# Nanobody substitutions against a bacterial DUF2442 domain-containing protein

Target: MYIMDGIVYAGEPTESLEITKVKPLDDMIMLITFSNGETKLFDATILTGPVYEPLKDDKIFKNPVIEYGVITWNNGNIDCSPEYSYKNSYDYPEVSSF

Starting nanobody: QVQLQESGGGSVQAGGSLTLSCAASGYTSSIRIMGWFRQAPGKENEGVAAIDVIFGTTTYADSVKGRFTISRDNAKDTVYLRMNSLKPEDTAIYYCASKSWSSSLGGLVKYWGQGTQVTVSS

A model of the two together, with the target as the first chain:
Amino acid sequence: MYIMDGIVYAGEPTESLEITKVKPLDDMIMLITFSNGETKLFDATILTGPVYEPLKDDKIFKNPVIEYGVITWNNGNIDCSPEYSYKNSYDYPEVSSF
Amino acid sequence: QVQLQESGGGSVQAGGSLTLSCAASGYTSSIRIMGWFRQAPGKENEGVAAIDVIFGTTTYADSVKGRFTISRDNAKDTVYLRMNSLKPEDTAIYYCASKSWSSSLGGLVKYWGQGTQVTVSS
């Protein structure tokens, strides 16, 4: 149990992961920069189901907005959590280890 | 998926210059890094220079720093290796390589060109 900003929480305090920058690329791939400083490659084709179908339209996919640390599309109707995207992203290749 | 074609190799005297080109074709929007490796007779394959095609950052082997420059055309499907102050020890087959996204393999894959010979005589 811990207290933060006057609110009691039922666990150990952890720093929430947030998305700070996104760059959509071709073929539903995107670069995502997280609050821990990492940049990773996210394959958005893994987002399946009716709510995500509009992302197949490149005009929607290529127009994301970050709202409160979360990727959103389509005026907020579609979102992807920073935790989900972090777990399912690939490391971005470092030029020094090429 | 990605094809790489080197050009610009040849023979020069020590102290001379050459510029290598690597033209990419196929699924070029998948390319994240392009670069050059070389293999001299009797030696292991050695990384020479690389460029990140998204962020533009570069790296060089210590043996070529200050003499070689990697660059990319603004049209983005060709990289160049400008080699100045060439030495006999730069003699090698130079290979273009890329690290490219492959959705069918679910990750990053390395593609190789066929190589181009550079010979530097004393």
């Amino acid at each position: 149990m811990y207290i933060m900003d006057g609110i009691v929480y039922a666990g150990e305090p952890t720093e929430s992961l947030e998305i700070t920058k996104v760059k959509p690329l071709d073929d539903m791939i995107m670069l995502i920069t997280f609050s821990n400083g990492e940049t990773k490659l996210f394959d958005a084709t893994i987002l399946t189901g009716p709510v995500y179908e509009p992302l197949k339209d490149d005009k929607i996919f290529k127009n994301p907005v970050i709202e409160y640390g979360v990727i959103t599309w389509n005026n907020g109707n579609i979102d992807c959590s920073p935790e989900y995207s972090y777990k399912n992203s690939y490391d971005y290749p470092e030029v020094s280890s090429f | 998926q990605v094809q790489l074609q080197e050009s610009g190799g040849g023979s020069v005297q020590a102290g001379g210059s050459l510029t290598l080109s690597c033209a990419a074709s196929g699924y070029t929007s998948s390319i994240r890094i392009m670069g050059w490796f070389r293999q001299a007779p009797g030696k292991e394959n050695e990384g020479v220079a690389a460029i990140d095609v998204i962020f533009g950052t570069t790296t060089y082997a210590d043996s070529v720093k200050g003499r070689f420059t990697i660059s990319r055309d603004n049209a983005k499907d060709t990289v160049y290796l400008r080699m100045n102050s060439l030495k006999p020890e730069d003699t090698a087959i130079y290979y273009c390589a890329s690290k490219s996204w492959s959705s069918s393999l679910g990750g990053l894959v390395k593609y190789w060109g066929q190589g181009t010979q550079v010979t530097v005589s004393s």

The site on this DUF2442 protein includes strand residues I29, L31, L41 and D43, a loop carrying D27, and a C-terminal stretch from Y90 to F98. All structures and binding outcomes here are computational predictions, not measurements.

Numbering runs sequentially along each chain, with no antibody scheme. Substitutions are always in the nanobody, and the residues they contact belong to the target. Each design is built on and compared with the reference, the best design so far.

## The loops around target Y92 and Y90

The first design is I33A/D52N. In CDR1, I33 packs against target P93, V95 and F98, while D52 in CDR2 hydrogen-bonds to Y92 and rests against it. Predicted affinity is much lower, and no reliable binding mode emerges. Alanine offers less hydrophobic surface and asparagine removes a charge, so either could be responsible.

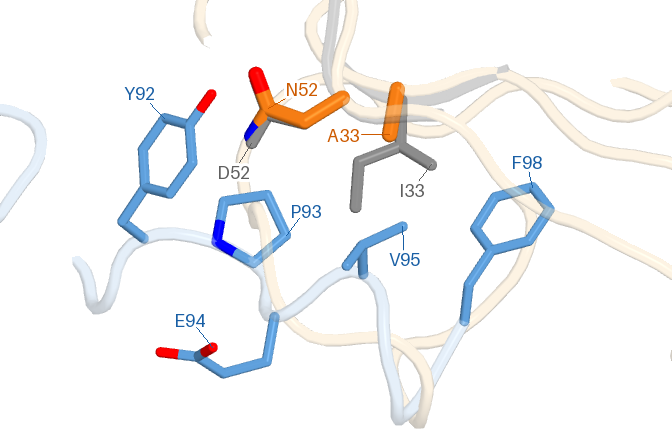
I33A/D52N overlaid on the starting pose near target Y92, P93, V95 and F98, with old side chains gray, new ones orange and target residues blue. Here and below, any dashes link polar atoms that lie close in one sampled model; a bond that most other predictions lack is treated as absent in the text.

F55I/T58F changes CDR2, where F55 contacts target L31 and Y92 and T58 only grazes V95. Predicted affinity is much higher, and this becomes the reference. I55 keeps both partners, and F58 still hardly reaches V95. Nearby, nanobody R32 gains target L25, D52 gains V95 and I54 gains L31, although I33 loses P93. The loops may settle better, but neither substitution can be credited alone.

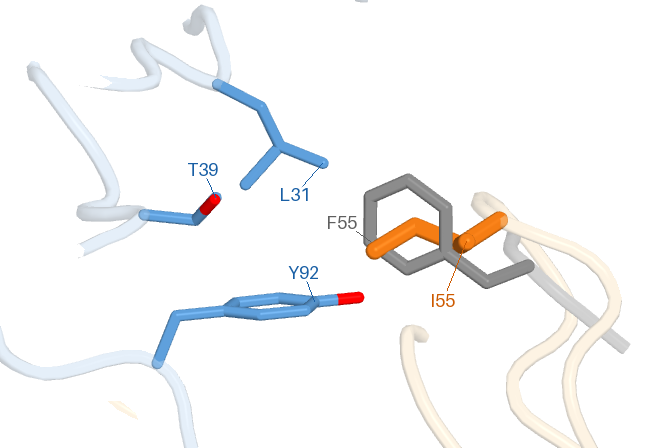
F55I with target L31, T39 and Y92.

F58L/W101I pairs the peripheral F58, at the edge of target V95, with CDR3's W101, which lies across I29, L41, D43 and Y90. The result is a much lower predicted affinity, without a dependable pose. Isoleucine probably cannot cover the surface that the broad indole ring does, though L58 may also contribute.

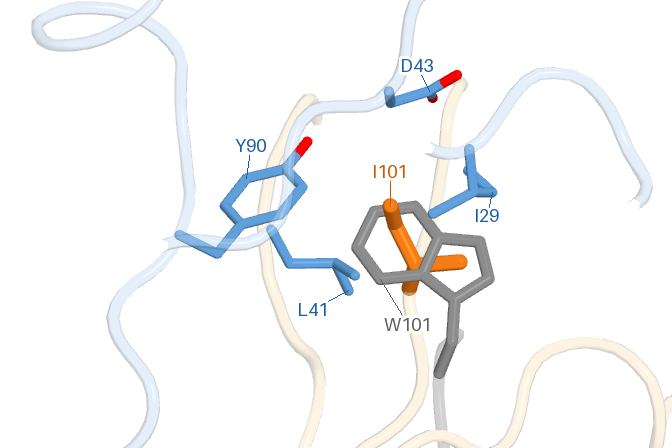
W101I with target I29, L41, D43 and Y90.

## The target's tail and strand face

In T59F/S103R, the original T59 sits against target V95 and S96, and S103 has no consistent partner. Predicted affinity is higher, so both substitutions carry forward. F59 keeps the threonine's contacts, while R103 forms a salt bridge with D43 and a hydrogen bond to the D27 backbone. A long, positive side chain suits this acidic patch and is a plausible source of the gain, though it is not tested alone.

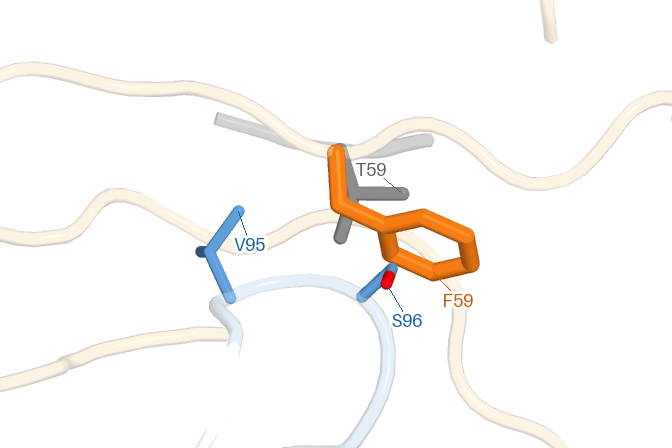
T59F with target V95 and S96.

G35N/G106Y replaces two glycines, which just brush target F98 and Y90, respectively. Here predicted affinity is far lower. Neither new side chain makes substantial contact. Nanobody F59 picks up target S97 and F98, but I33 and A97 lose F98, and I55 loses L31. The added bulk may disturb existing packing while supplying little of its own.

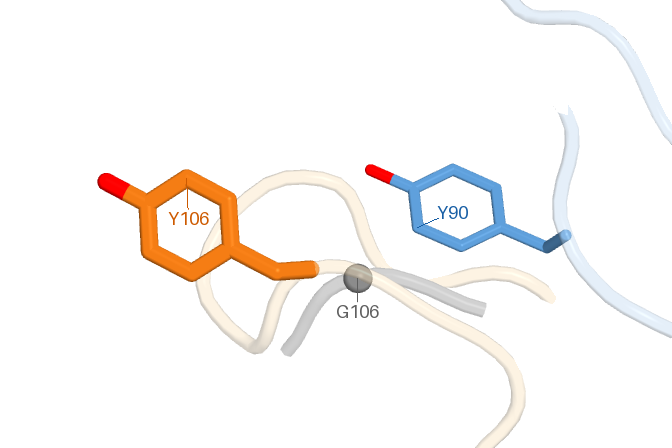
G106Y with target Y90.

Next is R32Y/W101S. R32 lies against target L25 and Y92, and W101 spans I29, L41, D43 and Y90. Predicted affinity is lower. Y32 keeps the arginine's partners and adds L41, but S101 retains only a glancing contact with I29, and nanobody I54 loses L31. Losing the tryptophan's surface probably outweighs anything the tyrosine adds.

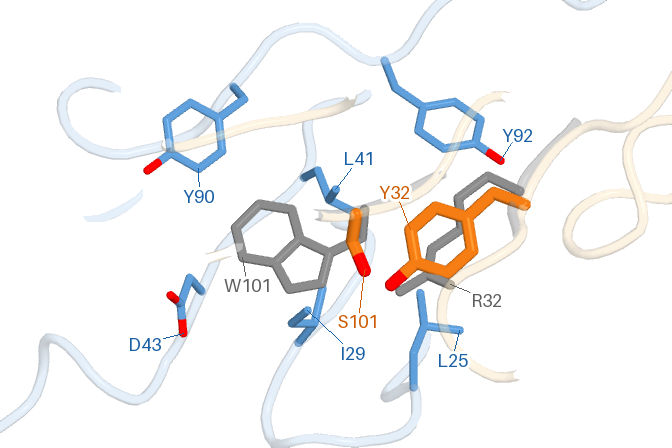
R32Y/W101S with target L25, I29, L41, D43, Y90 and Y92.

R32H/G35F again replaces the arginine beside target L25 and Y92, along with the glycine at the edge of F98. With higher predicted affinity, this design becomes the reference. H32 trades L25 for L41 and adds a hydrogen bond to Y92, while F35 packs against F98. Both look useful: a compact polar ring meets a tyrosine, and a nonpolar ring meets a phenylalanine.

Elsewhere, nanobody A50 gains target V95, F59 gains F98, and W101 hydrogen-bonds to D27. Some packing is given up, as I33 loses V95 and F98 and D52 loses V95.

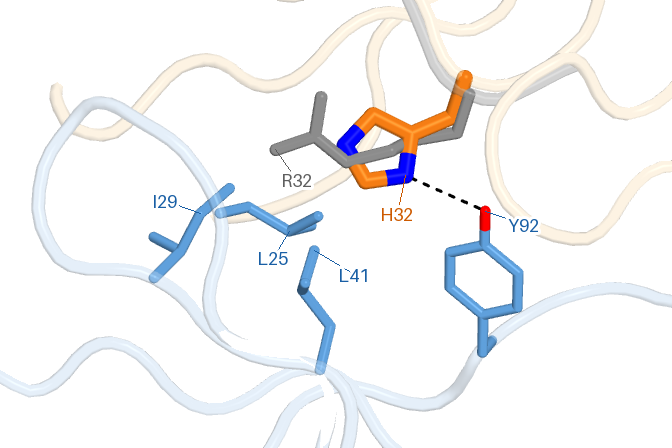
R32H with target L25, I29, L41 and Y92.

F35M/D52L alters the ring against target F98 and the aspartate bonded to Y92. Predicted affinity comes out lower. M35 still contacts F98, but L52 leaves Y92 and scarcely reaches P93. Nanobody A50 also loses V95, and I55 loses L31. Leucine cannot accept the hydrogen bond, a likely cost, although methionine may also fit less well.

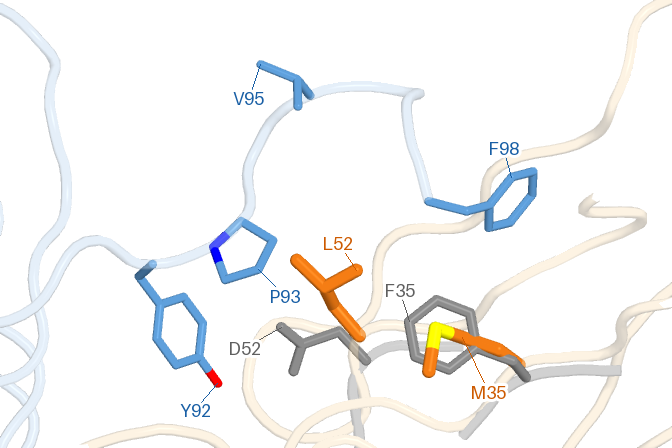
F35M/D52L with target Y92, P93, V95 and F98.

F35Y/A50T adds hydroxyl groups where F35 meets target F98 and A50 meets V95 and F98. Predicted affinity is much lower. Y35 keeps F98 and bonds to the target's S97 backbone, while T50 keeps V95, bonds to its backbone and loses F98.

CDR1 contacts shift too: nanobody S30 bonds to target D26 and I31 packs against L25 and I29, but Y27 loses its bond to D27, and H32 loses both L41 and its bond to Y92. The new hydrogen bonds seem to come at the expense of a better overall fit.

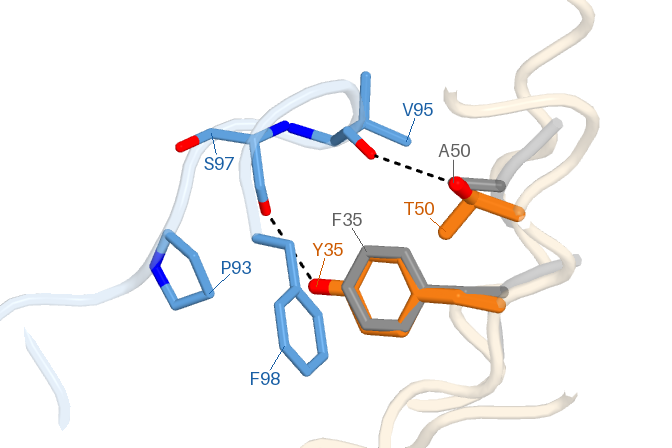
F35Y/A50T with target P93, V95, S97 and F98.

In Y27T/L108M, the outgoing nanobody Y27 hydrogen-bonds to target D27, and L108 contacts L41, Y92 and P93. Predicted affinity is essentially unchanged, and the reference stays. T27 has no lasting contact, M108 keeps only P93, and nanobody H32 loses L41. The contacts do not explain this tolerance, though it suggests those interactions are dispensable.

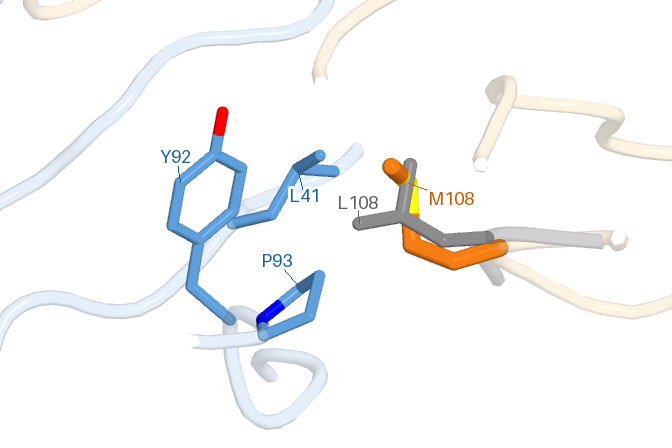
L108M with target L41, Y92 and P93.

## CDR3 at the acidic patch, and the flanking loops

W101H/R103G changes two CDR3 neighbors. W101 covers target I29, L41, D43 and Y90 and bonds to D27. R103 now forms salt bridges with D27 and D43, plus hydrogen bonds to T45 and the D27 backbone. Predicted affinity is far lower, and the model cannot place the nanobody with confidence. A smaller ring and a missing side chain probably sacrifice packing and charge pairing together.

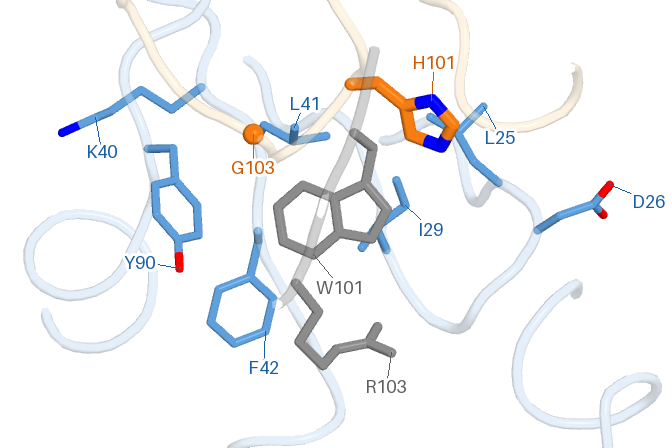
W101H/R103G overlaid on the reference pose, with target L25, D26, I29, L41 and Y90.

F59T/R103S restores two starting residues, removing the ring against target V95, S96 and F98 and the arginine at D27, D43 and T45. This gives lower predicted affinity. T59 keeps all of the phenylalanine's partners, whereas S103 makes no stable contact and nanobody W101 loses its bond to D27. That points to the arginine as the more important of the pair, without proving it.

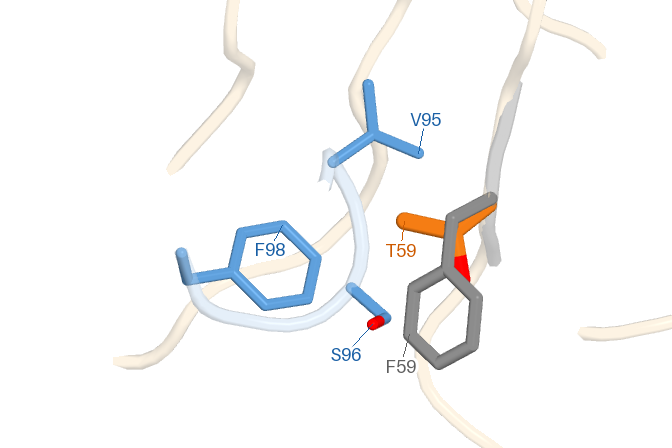
F59T with target V95, S96 and F98.

W101Y/R103H puts other rings in place of the tryptophan over target I29, L41, D43 and Y90 and the arginine between D27 and D43. Again predicted affinity is much lower, with no trustworthy pose. Tyrosine is smaller than tryptophan, and histidine is shorter than arginine and mostly neutral, so both may be poor stand-ins.

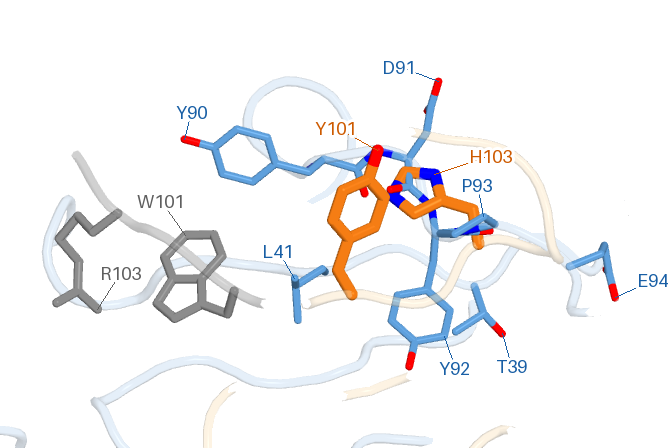
W101Y/R103H overlaid on the reference pose, with target L41, Y90, Y92 and P93.

For I54Y/G106I, the starting points are I54 against target K23 and L25 and G106 at the fringe of Y90. Predicted affinity is far lower, and the complex is uncertain. Tyrosine may crowd the strand, or branched isoleucine may disfavor a CDR3 conformation that glycine allows.

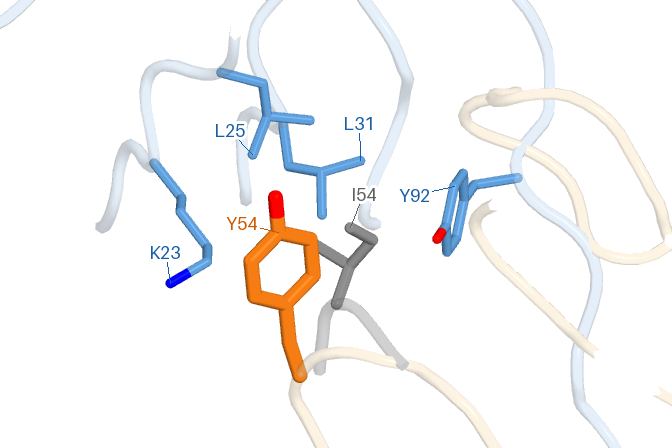
I54Y overlaid on the reference pose, with target K23, L25, L31 and Y92.

F58G/R103W removes the ring that skims target V95 and the arginine engaging D27, D43 and T45. No convincing pose results, and predicted affinity is much lower. Tryptophan supplies bulk but cannot form salt bridges. Glycine might also loosen the strand leaving CDR2.

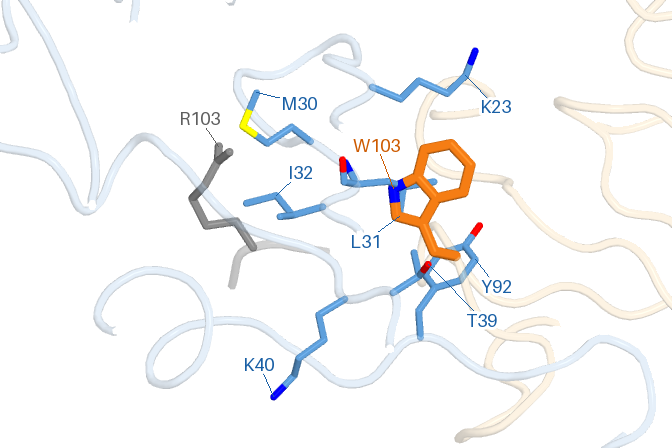
R103W overlaid on the reference pose, with target K23, L31, T39 and Y92.

I51V/W101E trims I51, which has little contact with target V95, and replaces the tryptophan over I29, L41, D43 and Y90. Predicted affinity is much lower, with the binding mode unresolved. Glutamate is the likelier culprit, since it would put a negative charge near D27 and D43 while uncovering hydrophobic surface.

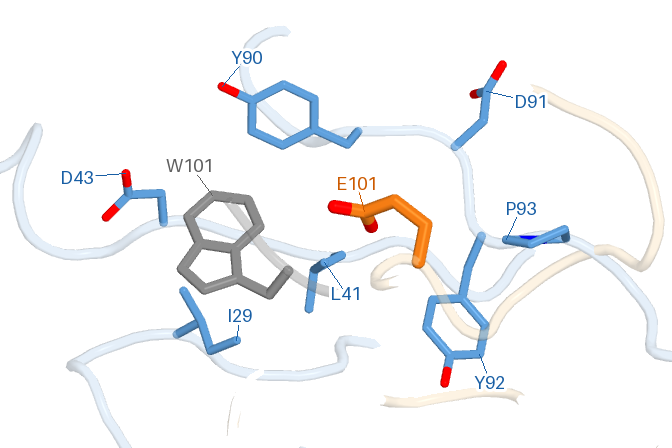
W101E overlaid on the reference pose, with target I29, L41, D43 and Y90.

S29K/R103L changes nanobody S29, in marginal contact with target D26, and the arginine paired with D27 and D43. Far lower predicted affinity follows, with no reliable placement. Leucine offers the acidic patch neither charge nor side-chain hydrogen bonds, and a lysine in CDR1 apparently does not compensate.

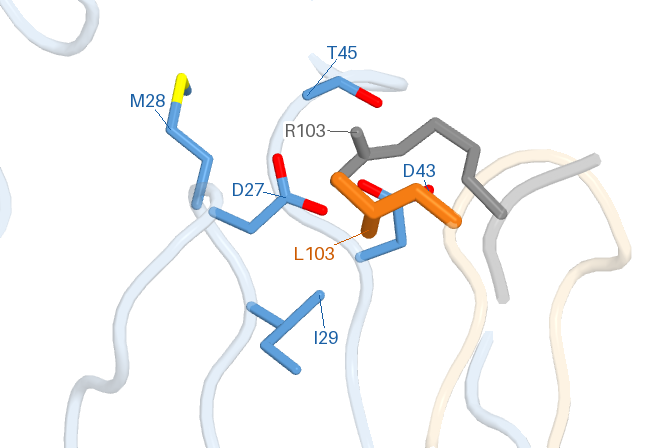
R103L overlaid on the reference pose, with target D27, I29, D43 and T45.

## The contacts with target L31 and Y90

In I55T/G106Y, the original I55 packs against target L31 and Y92, and G106 lies just within reach of Y90. Predicted affinity is much lower, and no pose is well supported. Threonine keeps the branching but loses hydrophobic surface. Y106 also appeared in an earlier design with a large predicted loss, so either substitution could be responsible.

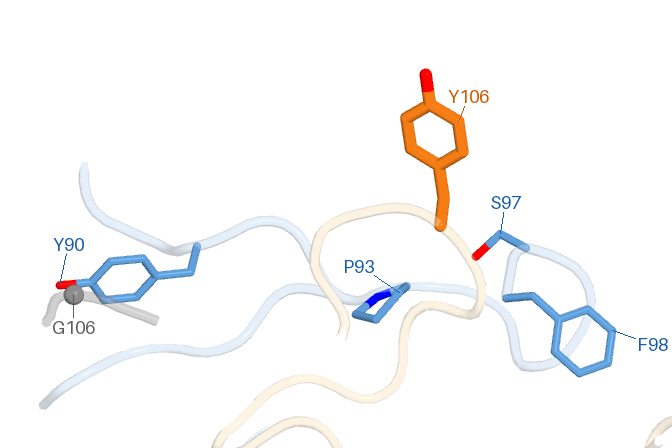
G106Y overlaid on the reference pose, with target Y90, P93, S97 and F98.

I55S/G106D places polar residues at those same positions, beside target L31 and Y92 and near Y90. Predicted affinity is far lower, and the arrangement is again uncertain. Serine would leave a hydrophobic patch poorly covered, and aspartate adds negative charge near an already acidic surface.

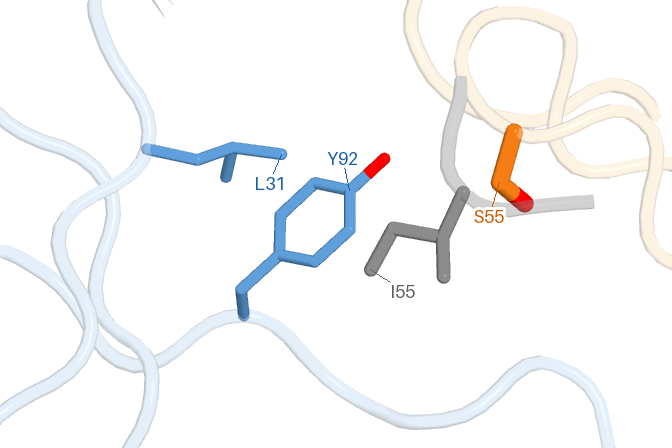
I55S with target L31 and Y92.

## The interface as a whole

The best design carries R32H/G35F/F55I/T58F/T59F/S103R. Its predicted affinity is much higher than that of the starting nanobody, and its interface is modelled with confidence.

Final nanobody: QVQLQESGGGSVQAGGSLTLSCAASGYTSSIHIMFWFRQAPGKENEGVAAIDVIIGTFFYADSVKGRFTISRDNAKDTVYLRMNSLKPEDTAIYYCASKSWSRSLGGLVKYWGQGTQVTVSS

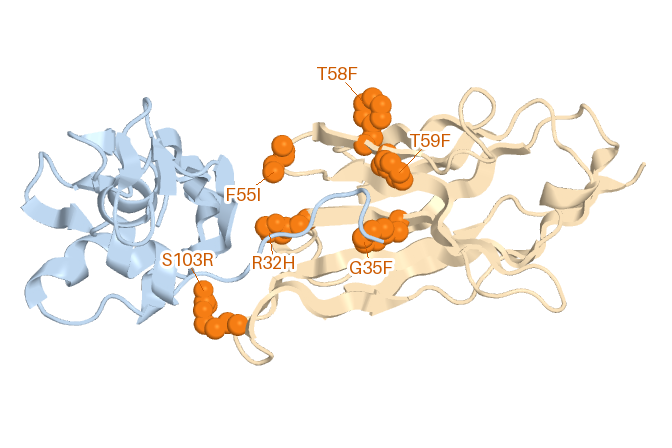
The final complex, with the target pale blue, the nanobody pale orange and side chains that differ from the start as orange spheres.

Substitutions always came in pairs, so preferences at single positions are inferences. The predictions most consistently favor a broad tryptophan at nanobody position 101, covering target I29, L41, D43 and Y90, together with arginine at 103 for target D27, D43 and T45.

Around target Y92, they favor hydrogen-bonding partners in nanobody H32 and D52, with hydrophobic I55 also reaching L31 and I54 resting on the adjacent strand residues. The target's tail from P93 to F98 suits nonpolar side chains: nanobody I33, F35, F37, A50 and F59. F58 belongs to the favored set although its contacts do not explain why, while positions 27 and 108 appear more forgiving.

The predictions argue against shrinking nanobody W101, removing the positive charge at 103, replacing D52 or G106, and putting polar side chains at 35, 50 or 55, even where they add a hydrogen bond.